The target was an HSP20 family protein from Syntrophobacteraceae.

Target sequence: MSVGSETLVNELLSMKERIDDLYRETVHAVQSDPDAENALAEWNPAADVFENEEEWKAVVDLPGVSKADLSVELVQNILILSGTRSNGASRSHEAVLCERPWGPFRRQWTLPENIVPEKVVADYRHGVLTIVVPKNAVASRKVPVRAET

Starting antibody Fv, with heavy (H:) and light (L:) chains each numbered sequentially: VH: DVQLQESGPSLVKPSQTLSLTCSVTGDSVTNQGWSWIRKFPGNRLEYMGYVSSKGKTYYNPSLKSRISITRDTSKNQYYLDLNSVTTEDTATYYCANSKLDYWGQGTLVTVSA VL: DIVLTQSPATLSVTPGNSVSLSCRASQSVTFLLHWYQQKSHESPRLLIKYARVLESGIPSRFSGSGSGTDFTLSINSVETEDFGMYFCQQSEDRPKTFGGGTKLEIK

A model of the two together, with the target as the first chain:
């Protein structure tokens, strides 16, 4: 019984390690822009993405980022969020523990093709950036079907 | 431009089903989501629900099991069925797209014995 | 449900003067708040999307501001065609909800 329990725990730990490795590889691949100049981003802000028929929406945690230090660009259907977070060092205090990641960041998302890019709206409050990209109605037409006889 | 027109009875008896039709012109009913909204006497607006471009529905919990929204793509129409109505369901009923930027003219439905 | 409280319920104004209409949400709707005008015997007309974005074809004397729970619709130099009901509406959370309305009337 105890031997079986140790084996199970070791298997679970091995699975977690493989999952963690896959997660890191996936995050790296998503953060890897085909555009090489962004390959050195040091911080990857957490984000949630939501979508319905009316709009695409992202909610991004950017605590401590100045509005002047962030940029949201839409190129065709690719939304690019980039910027920098300062380390927040106090000039009057000595550092005792520094755990907060800081430096440049970049996220990007491929949006649906039926978006309305000129009507993108963004709001940054309490360290949270919310981006909404409206969608057009999906155009469709009945296609006359002709029988070849 | 999209145009919406409600049609149906103006008077329904209590406990019956209120059935309304919205005719859509200028766009296909499959191109976006479509909603029903009602305005009660006293100017209170209530969002009733919608049917998505893919045919999925969402209903306001206040209406739960009483409401059904369906569509007919061949007629380019969508429908409201509201079961077991009472006099409290007396209102002007509007059809609209799900973004609520195109509205029908509204139709007054009175529920009375 | 998110409750939207509009104030005042009625606002009397002389044409040419400016007014502000208030909408307060019971919880944050971020900026997913929209403004509608409804005149007698007409359907609601969208004025402002996303708290501040003016809808196409709406006169520039209309503007919106606010975020979170407190929102304002402003009309600079009210014209006689502006009298009617004004509703706010939120799309942050389901179900979508409307405010109780503000009636704008001639003083």
């Amino acid at each position: 019984m105890s031997v079986g329990s140790e084996t199970l725990v070791n298997e679970l730990l091995s699975m977690k390690e493989r999952i963690d490795d896959l997660y890191r590889e996936t995050v790296h691949a998503v953060q890897s822009d085909p555009d090489a100049e962004n390959a050195l981003a040091e911080w990857n802000p957490a984000a949630d993405v939501f979508e319905n028929e009316e709009e695409w929406k992202a909610v991004v945690d950017l605590p401590g980022v100045s509005k002047a230090d962030l940029s949201v660009e839409l190129v065709q259907n690719i939304l690019i969020l980039s910027g920098t977070r300062s380390n927040g060092a106090s000039r009057s205090h000595e550092a005792v523990l520094c755990e907060r990641p800081w430096g440049p960041f970049r996220r990007q998302w491929t949006l649906p093709e039926n978006i309305v890019p000129e009507k993108v709206v963004a709001d940054y409050r309490h360290g949270v950036l919310t981006i909404v990209v409206p969608k057009n109605a999906v155009a469709s037409r009945k296609v006359p079907v002709r029988a070849e006889t | 431009d999209v145009q919406l027109q409600e049609s149906g009875p103006s008077l329904v008896k209590p406990s019956q089903t209120l059935s309304l039709t919205c005719s859509v012109t200028g766009d296909s009913v499959t191109n976006q989501g479509w909603s029903w909204i009602r305005k009660f006497p006293g100017n209170r607006l209530e969002y009733m629900g919608y049917v998505s471009s893919k045919g999925k529905t969402y209903y306001n919990p206040s209406l739960k099991s009483r409401i059904s929204i369906t569509r007919d793509t061949s007629k380019n129409q969508y429908y409201l069925d509201l079961n077991s109505v009472t006099t409290e369901d007396t209102a002007t009923y509007y059809c609209a797209n799900s973004k609520l930027d195109y509205w029908g003219q509204g139709t007054l439905v009175t529920v009375s014995a | 449900d998110i409750v939207l409280t509009q104030s005042p319920a009625t606002l009397s104004v002389t044409p040419g003067n400016s007014v502000s209409l208030s909408c307060r949400a019971s919880q944050s709707v971020t900026f997913l708040l929209h403004w509608y005008q409804q005149k007698s015997h007409e359907s609601p007309r969208l004025l402002i999307k996303y708290a501040r974005v003016l809808e196409s074809g709406i006169p520039s004397r209309f503007s919106g501001s606010g975020s979170g729970t407190d929102f304002t619709l402003s009309i600079n130099s009210v014209e006689t065609e502006d009298f009617g009901m004004y509703f706010c509406q939120q799309s942050e959370d389901r179900p979508k909800t409307f405010g109780g309305g503000t009636k704008l009337e001639i003083k």

Every structure and binding effect described here was predicted by computation, not measured.

Trial 1 introduced L:p.Phe31Leu into CDR-L1. The starting design had no reliable pose, so the phenylalanine's contacts were unknown. The mutation was expected to enhance affinity greatly and became the baseline. L:Leu31 lay against target strand residues Val121, Ala122, Asp123 and Val132, suggesting that a flexible aliphatic side chain fitted this partly hydrophobic patch better than a rigid ring.

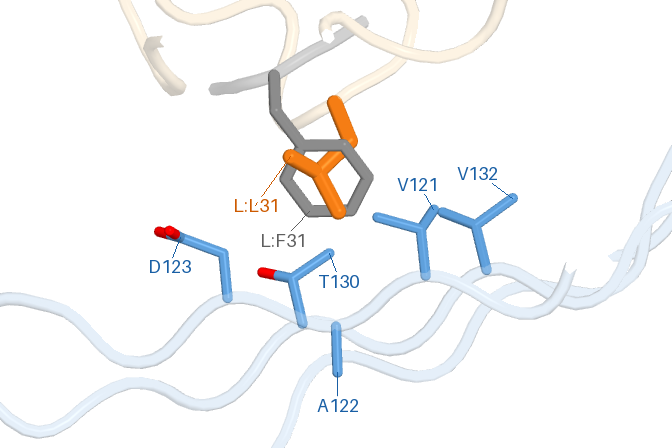
L:p.Phe31Leu by target Val121, Ala122, Asp123 and Val132, with the old side chain gray, the new one orange and target residues blue. Each close-up shows one of several predicted models, with close polar atoms joined by dashes; some don't hold up in repeat predictions, and the text doesn't count them.

Trial 2 combined H:p.Asn31His, H:p.Lys99Trp, L:p.Thr30Asp and L:p.Ser91Arg. H:Asn31 had made a backbone hydrogen bond with target Val138, while H:Lys99 met target Glu54 and bonded to the Lys135 backbone. L:Thr30 had hydrogen-bonded to target Lys57, and L:Ser91 grazed target Glu55. The set was predicted to impair binding severely. No reliable pose remained, and no single mutation could be blamed.

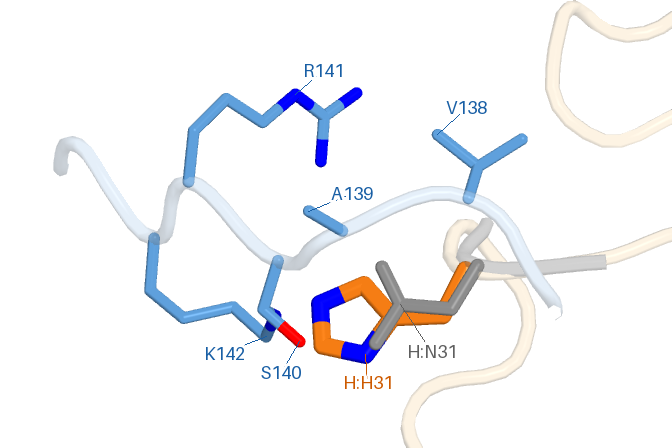
H:p.Asn31His near target Val138, Ala139 and Ser140.

Trial 3 made H:p.Thr30Val, H:p.Ser98Glu, L:p.Leu32Val and L:p.Lys96Leu. H:Thr30 had no steady contact, H:Ser98 and L:Lys96 held target Glu54 by a hydrogen bond and a salt bridge respectively, and L:Leu32 rested on target Glu55 and Val132. These mutations were expected to hurt badly. The complex could no longer be placed with confidence, perhaps partly because Glu54 lost a positive partner and gained a negative neighbor.

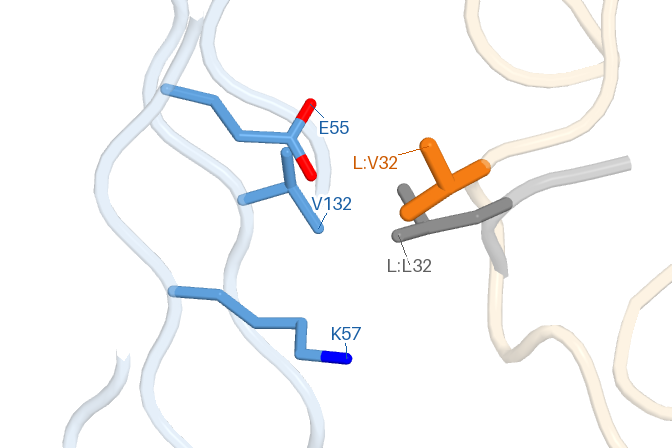
L:p.Leu32Val beside target Glu55, Lys57 and Val132.

Trial 4 tested H:p.Lys99Glu alone, replacing the CDR-H3 lysine that touched target Glu54 and the Lys135 backbone. The charge reversal was expected to reduce affinity. The glutamate still met Glu54 but lacked the backbone hydrogen bond, and repulsion between the adjacent acids was a likely cost.

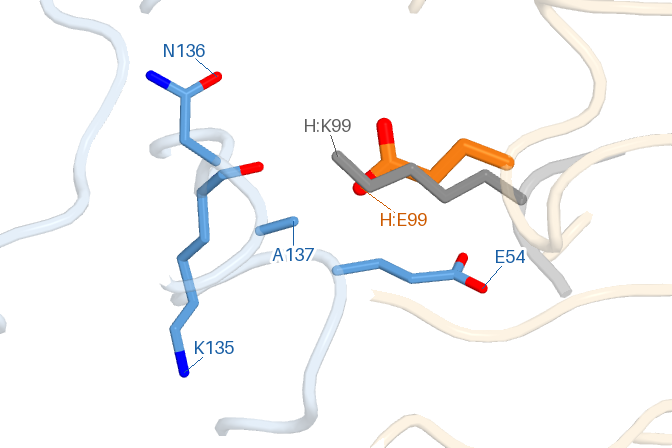
H:p.Lys99Glu near target Glu54 and Lys135.

In trial 5, L:p.Leu31Ile altered the residue covering target Val121, Ala122, Asp123 and Val132. It was predicted to impair binding. Isoleucine missed Ala122, L:Val53 shifted from target Lys119 to Val121, and L:Ser67 stopped packing against target Asp123. Branching closer to the backbone probably suited the patch less well.

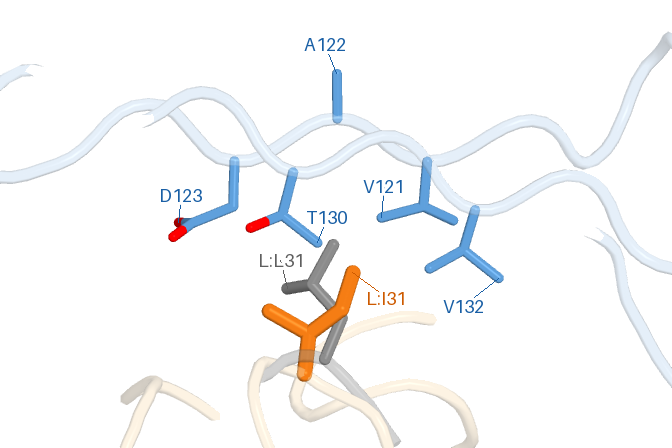
L:p.Leu31Ile against target Val121, Ala122, Asp123 and Val132.

Trial 6 brought together H:p.Ser98Thr, H:p.Lys99Ala, L:p.Tyr50His and L:p.Arg94Leu. Both heavy-chain residues had engaged target Glu54, with H:Lys99 also bonding to the target Lys135 backbone. L:Tyr50 had hydrogen-bonded to target Glu55 and packed against it, Val121, Val132 and Pro134, whereas L:Arg94 had no lasting contact. The combination was predicted to improve binding, and all four mutations entered the baseline.

L:His50 kept the Glu55 hydrogen bond and the hydrophobic contacts, and H:Asn31 gained packing against target Ala139. H:Ala99 still met Glu54 and H:Thr98 only brushed it, both without their predecessors' hydrogen bonds. L:Leu94 made no steady contact. These changes did not clearly explain the gain or identify its source.

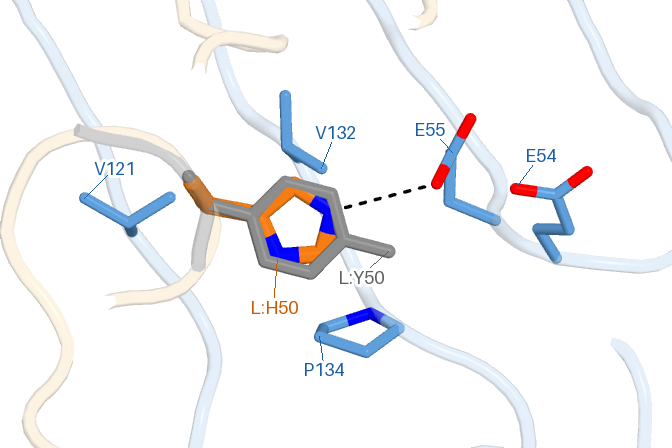
L:p.Tyr50His among target Glu55, Val121, Val132 and Pro134.

Trial 7 applied L:p.Ser91Ile to a CDR-L3 serine that lightly touched target Glu54 and Glu55. A large reduction in affinity was expected. No credible pose was found, possibly because a bulky hydrophobic group crowded the space beside these acids.

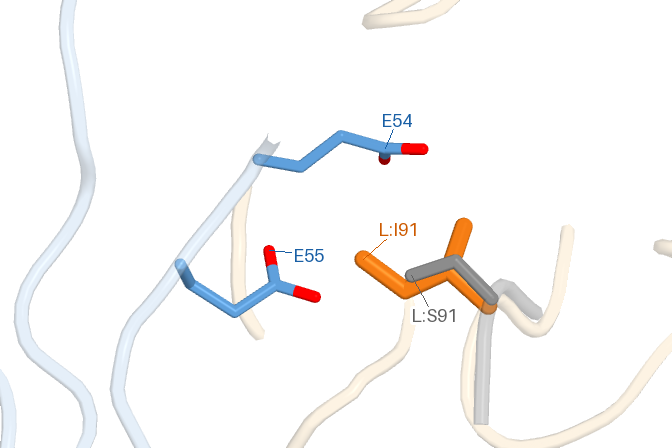
L:p.Ser91Ile next to target Glu54 and Glu55.

Trial 8, L:p.Leu32Ala, shortened the side chain resting on target Glu55 and Val132. This was expected to hurt considerably. Alanine made no steady target contact, and L:Thr30 lost its hydrogen bond to target Lys57. Leucine therefore seemed both to supply packing and to help position CDR-L1.

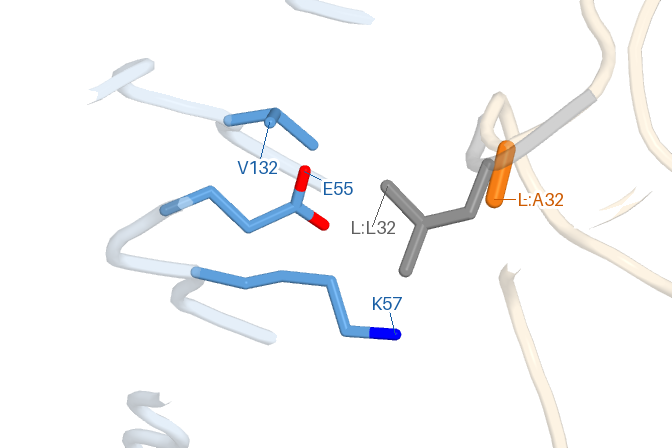
L:p.Leu32Ala by target Glu55, Lys57 and Val132.

Trial 9 replaced the same leucine, and its contacts with target Glu55 and Val132, through L:p.Leu32Pro. Binding was predicted to be heavily impaired. The pose became uncertain; proline lacked leucine's reach and may also have distorted the loop.

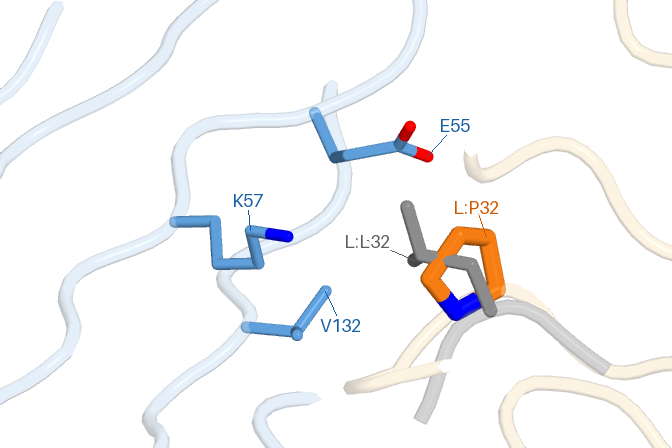
L:p.Leu32Pro by target Glu55, Lys57 and Val132.

Trial 10 comprised H:p.Ser53Arg, L:p.Thr30Ser, L:p.His50Tyr and L:p.Asp93Gly. H:Ser53 had hydrogen-bonded to target Glu53, L:Thr30 to target Lys57, and L:His50 to target Glu55 while covering Val121, Val132 and Pro134. L:Asp93 had no steady partner. Together the mutations were expected to reduce affinity.

H:Arg53 kept only the backbone bond to Glu53, and L:Ser30 merely skimmed target Lys57 and Thr130. L:Tyr50 matched the histidine's contacts, but L:Arg52 lost its packing against target Val121 and Asp123. These losses may have outweighed new contacts from H:Arg53 and H:Asn31 to target Val138 and from H:Thr98 to target Glu54.

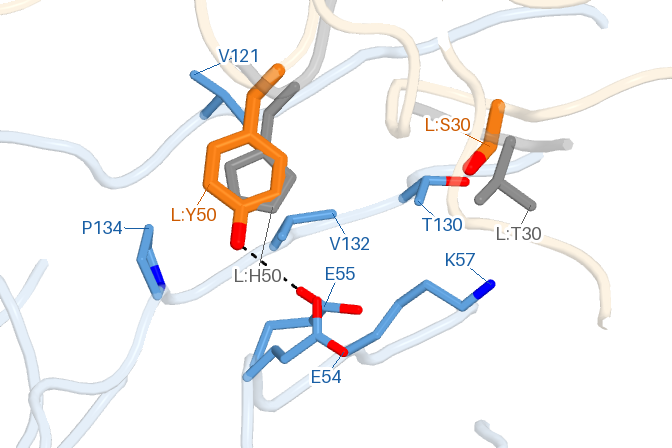
L:p.His50Tyr and L:p.Thr30Ser with target Glu55, Lys57, Val121, Thr130, Val132 and Pro134.

Trial 11 repeated L:p.Leu31Ile on the updated baseline, where leucine still covered target Val121, Ala122, Asp123 and Val132. Here it was predicted to impair binding sharply. The Ala122 contact again disappeared, while L:His50 left target Val121 and L:Val53 left target Lys119. The shape of this side chain apparently influenced how CDR-L2 settled too.

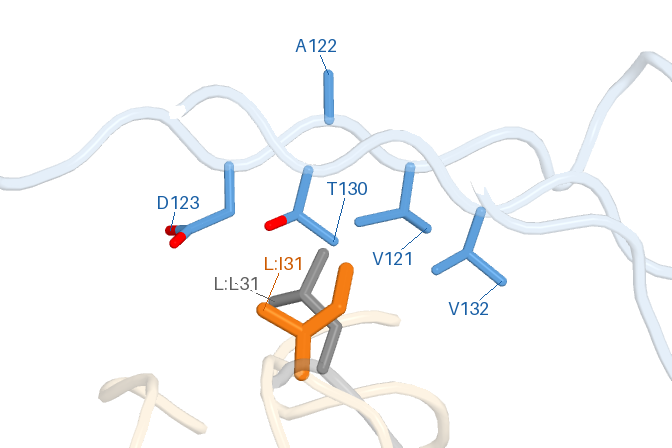
L:p.Leu31Ile at target Val121, Ala122, Asp123 and Val132.

Trial 12 joined H:p.Asn31Val, L:p.Leu32Asn, L:p.Arg52Leu and L:p.Ser91Lys. H:Asn31 had touched target Ala139, L:Leu32 target Glu55 and Val132, and L:Ser91, faintly, target Glu54 and Glu55. L:Arg52 had packed against target Val121 and Asp123, bonded to the Ala122 backbone and formed a salt bridge with Asp123, despite lying near the positive Arg125. The set was expected to reduce affinity greatly. It gave no dependable pose, and losing either the arginine's network or the leucine's packing could have contributed.

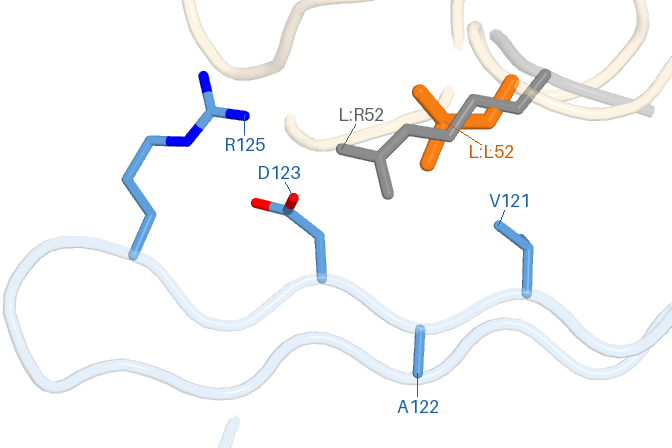
L:p.Arg52Leu near target Val121, Ala122, Asp123 and Arg125.

In trial 13, L:p.Leu31Gly removed the side chain lying across target Val121, Ala122, Asp123 and Val132. The mutation was expected to hurt severely. No convincing pose survived, probably because glycine left the patch uncovered and loosened the loop.

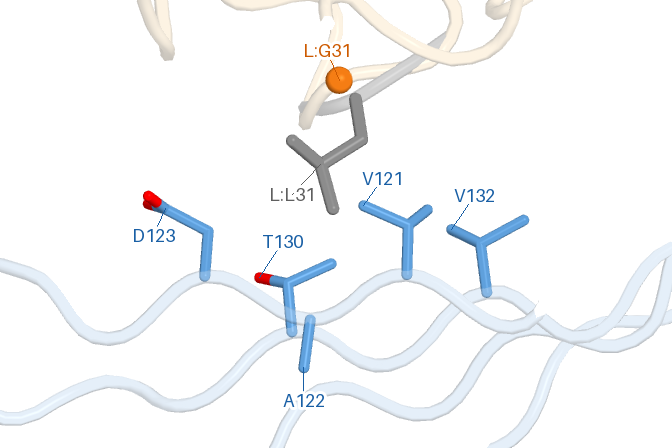
L:p.Leu31Gly facing target Val121, Ala122, Asp123 and Val132.

Trial 14 carried H:p.Lys54Arg, H:p.Thr98Gly, L:p.Leu31Ile and L:p.His50Tyr. The heavy-chain residues had only grazed target Glu53 and Glu54, respectively. L:Leu31 had covered target Val121 to Asp123 and Val132, and L:His50 had contacted target Glu55, Val121, Val132 and Pro134. The prediction was for strongly impaired binding.

Three replacements kept the old contacts, but L:Ile31 again missed Ala122. H:Asn31 also left target Ala139, and L:Arg52 no longer packed against Val121 or Asp123. Isoleucine was a likely contributor, given its predicted cost alone.

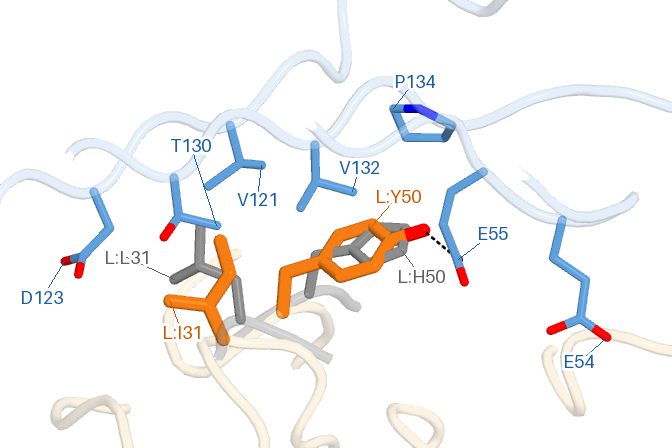
L:p.His50Tyr and L:p.Leu31Ile with target Glu55, Val121, Asp123, Val132 and Pro134.

Trial 15, L:p.His50Trp, enlarged the ring that bonded to target Glu55 and lay over Val121, Val132 and Pro134. It was expected to reduce affinity. Tryptophan preserved the hydrogen bond but exchanged Val121 for target Lys119, and L:Arg52 lost Val121 as well. The larger ring probably displaced nearby packing.

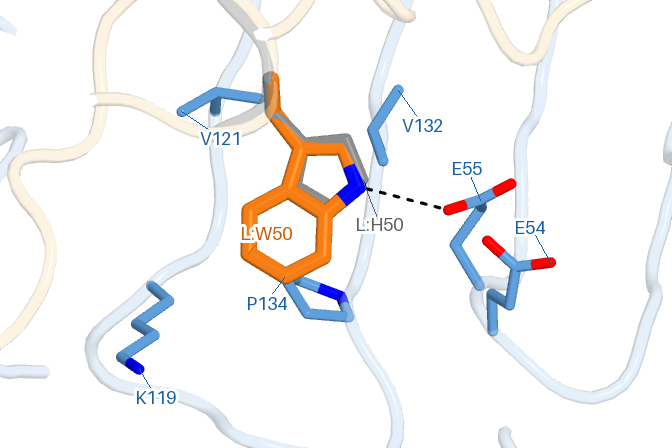
L:p.His50Trp among target Glu55, Lys119, Val121, Val132 and Pro134.

Trial 16 grouped H:p.Thr98Gly, L:p.Leu32Arg, L:p.His50Tyr and L:p.Leu94Tyr. H:Thr98 had brushed target Glu54, L:Leu32 and L:His50 had shared target Glu55 and Val132, with the histidine also reaching Val121 and Pro134, and L:Leu94 had no steady contact. The group was predicted to impair binding markedly. No trustworthy pose emerged. A charged arginine in the leucine's packing site was a plausible cause, though it was not tested alone.

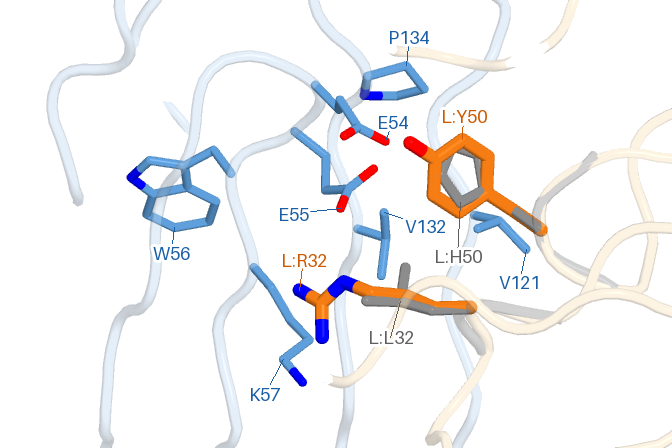
L:p.His50Tyr and L:p.Leu32Arg near target Glu55, Lys57, Val121, Val132 and Pro134.

Trial 17 made L:p.His50Phe, changing the ring that hydrogen-bonded to target Glu55 and touched Val121, Val132 and Pro134. This was expected to hurt a great deal. The binder could not be positioned reliably. Unlike histidine, tyrosine and tryptophan, phenylalanine had no side-chain donor for Glu55, suggesting that this bond was important.

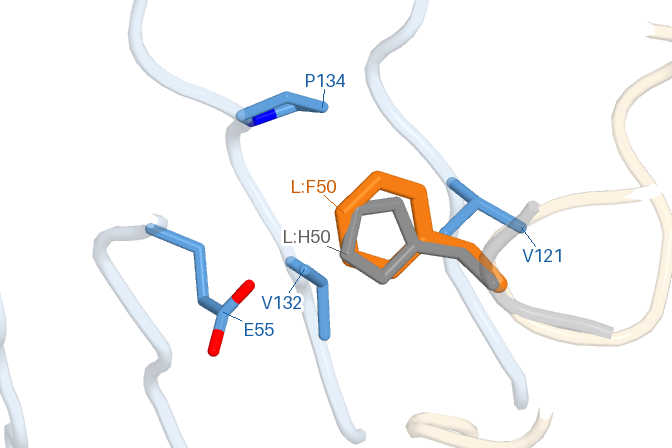
L:p.His50Phe by target Glu55, Val121, Val132 and Pro134.

The best design was the baseline from trial 6, carrying L:p.Phe31Leu, L:p.Tyr50His, L:p.Arg94Leu, H:p.Ser98Thr and H:p.Lys99Ala. It was predicted to bind far better than the start, with moderate confidence in its interface.

Final sequences: VH: DVQLQESGPSLVKPSQTLSLTCSVTGDSVTNQGWSWIRKFPGNRLEYMGYVSSKGKTYYNPSLKSRISITRDTSKNQYYLDLNSVTTEDTATYYCANTALDYWGQGTLVTVSA VL: DIVLTQSPATLSVTPGNSVSLSCRASQSVTLLLHWYQQKSHESPRLLIKHARVLESGIPSRFSGSGSGTDFTLSINSVETEDFGMYFCQQSEDLPKTFGGGTKLEIK

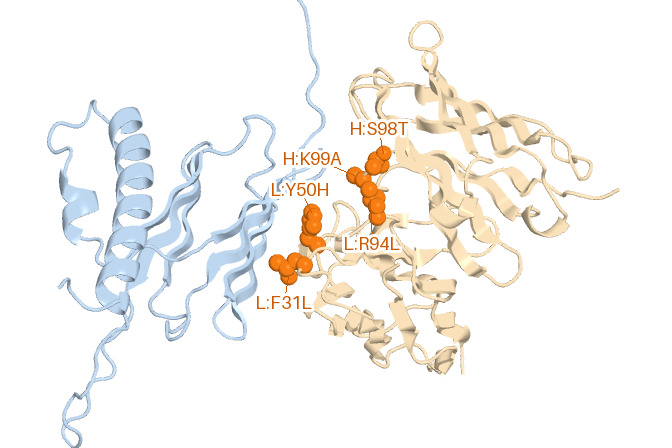
The final complex, with the target pale blue, the binder pale orange and side chains differing from the start as orange spheres.

Overall, the predictions favored close-fitting cover of target Val121 and Val132, surrounded by polar partners for the neighboring charges. They preferred leucine at L:31 and L:32, and a hydrogen-bond-donating ring at L:50 for target Glu55. Histidine did better there than tryptophan, but was never compared with tyrosine in isolation.

The favored design also formed salt bridges from L:Arg52 to target Asp123, L:Lys96 to target Glu54, L:Glu92 to target Lys57 and L:Glu55 to target Lys119. Hydrogen bonds linked L:Thr30 to target Lys57, H:Ser53 to target Glu53, and framework L:Ser67 to target Asp123 and Arg125. None of these was tested individually.

The predictions argued against phenylalanine, isoleucine or glycine at L:31, shortening L:Leu32, a ring without a donor at L:50, bulk at L:91, and a negative charge at H:99 beside target Glu54.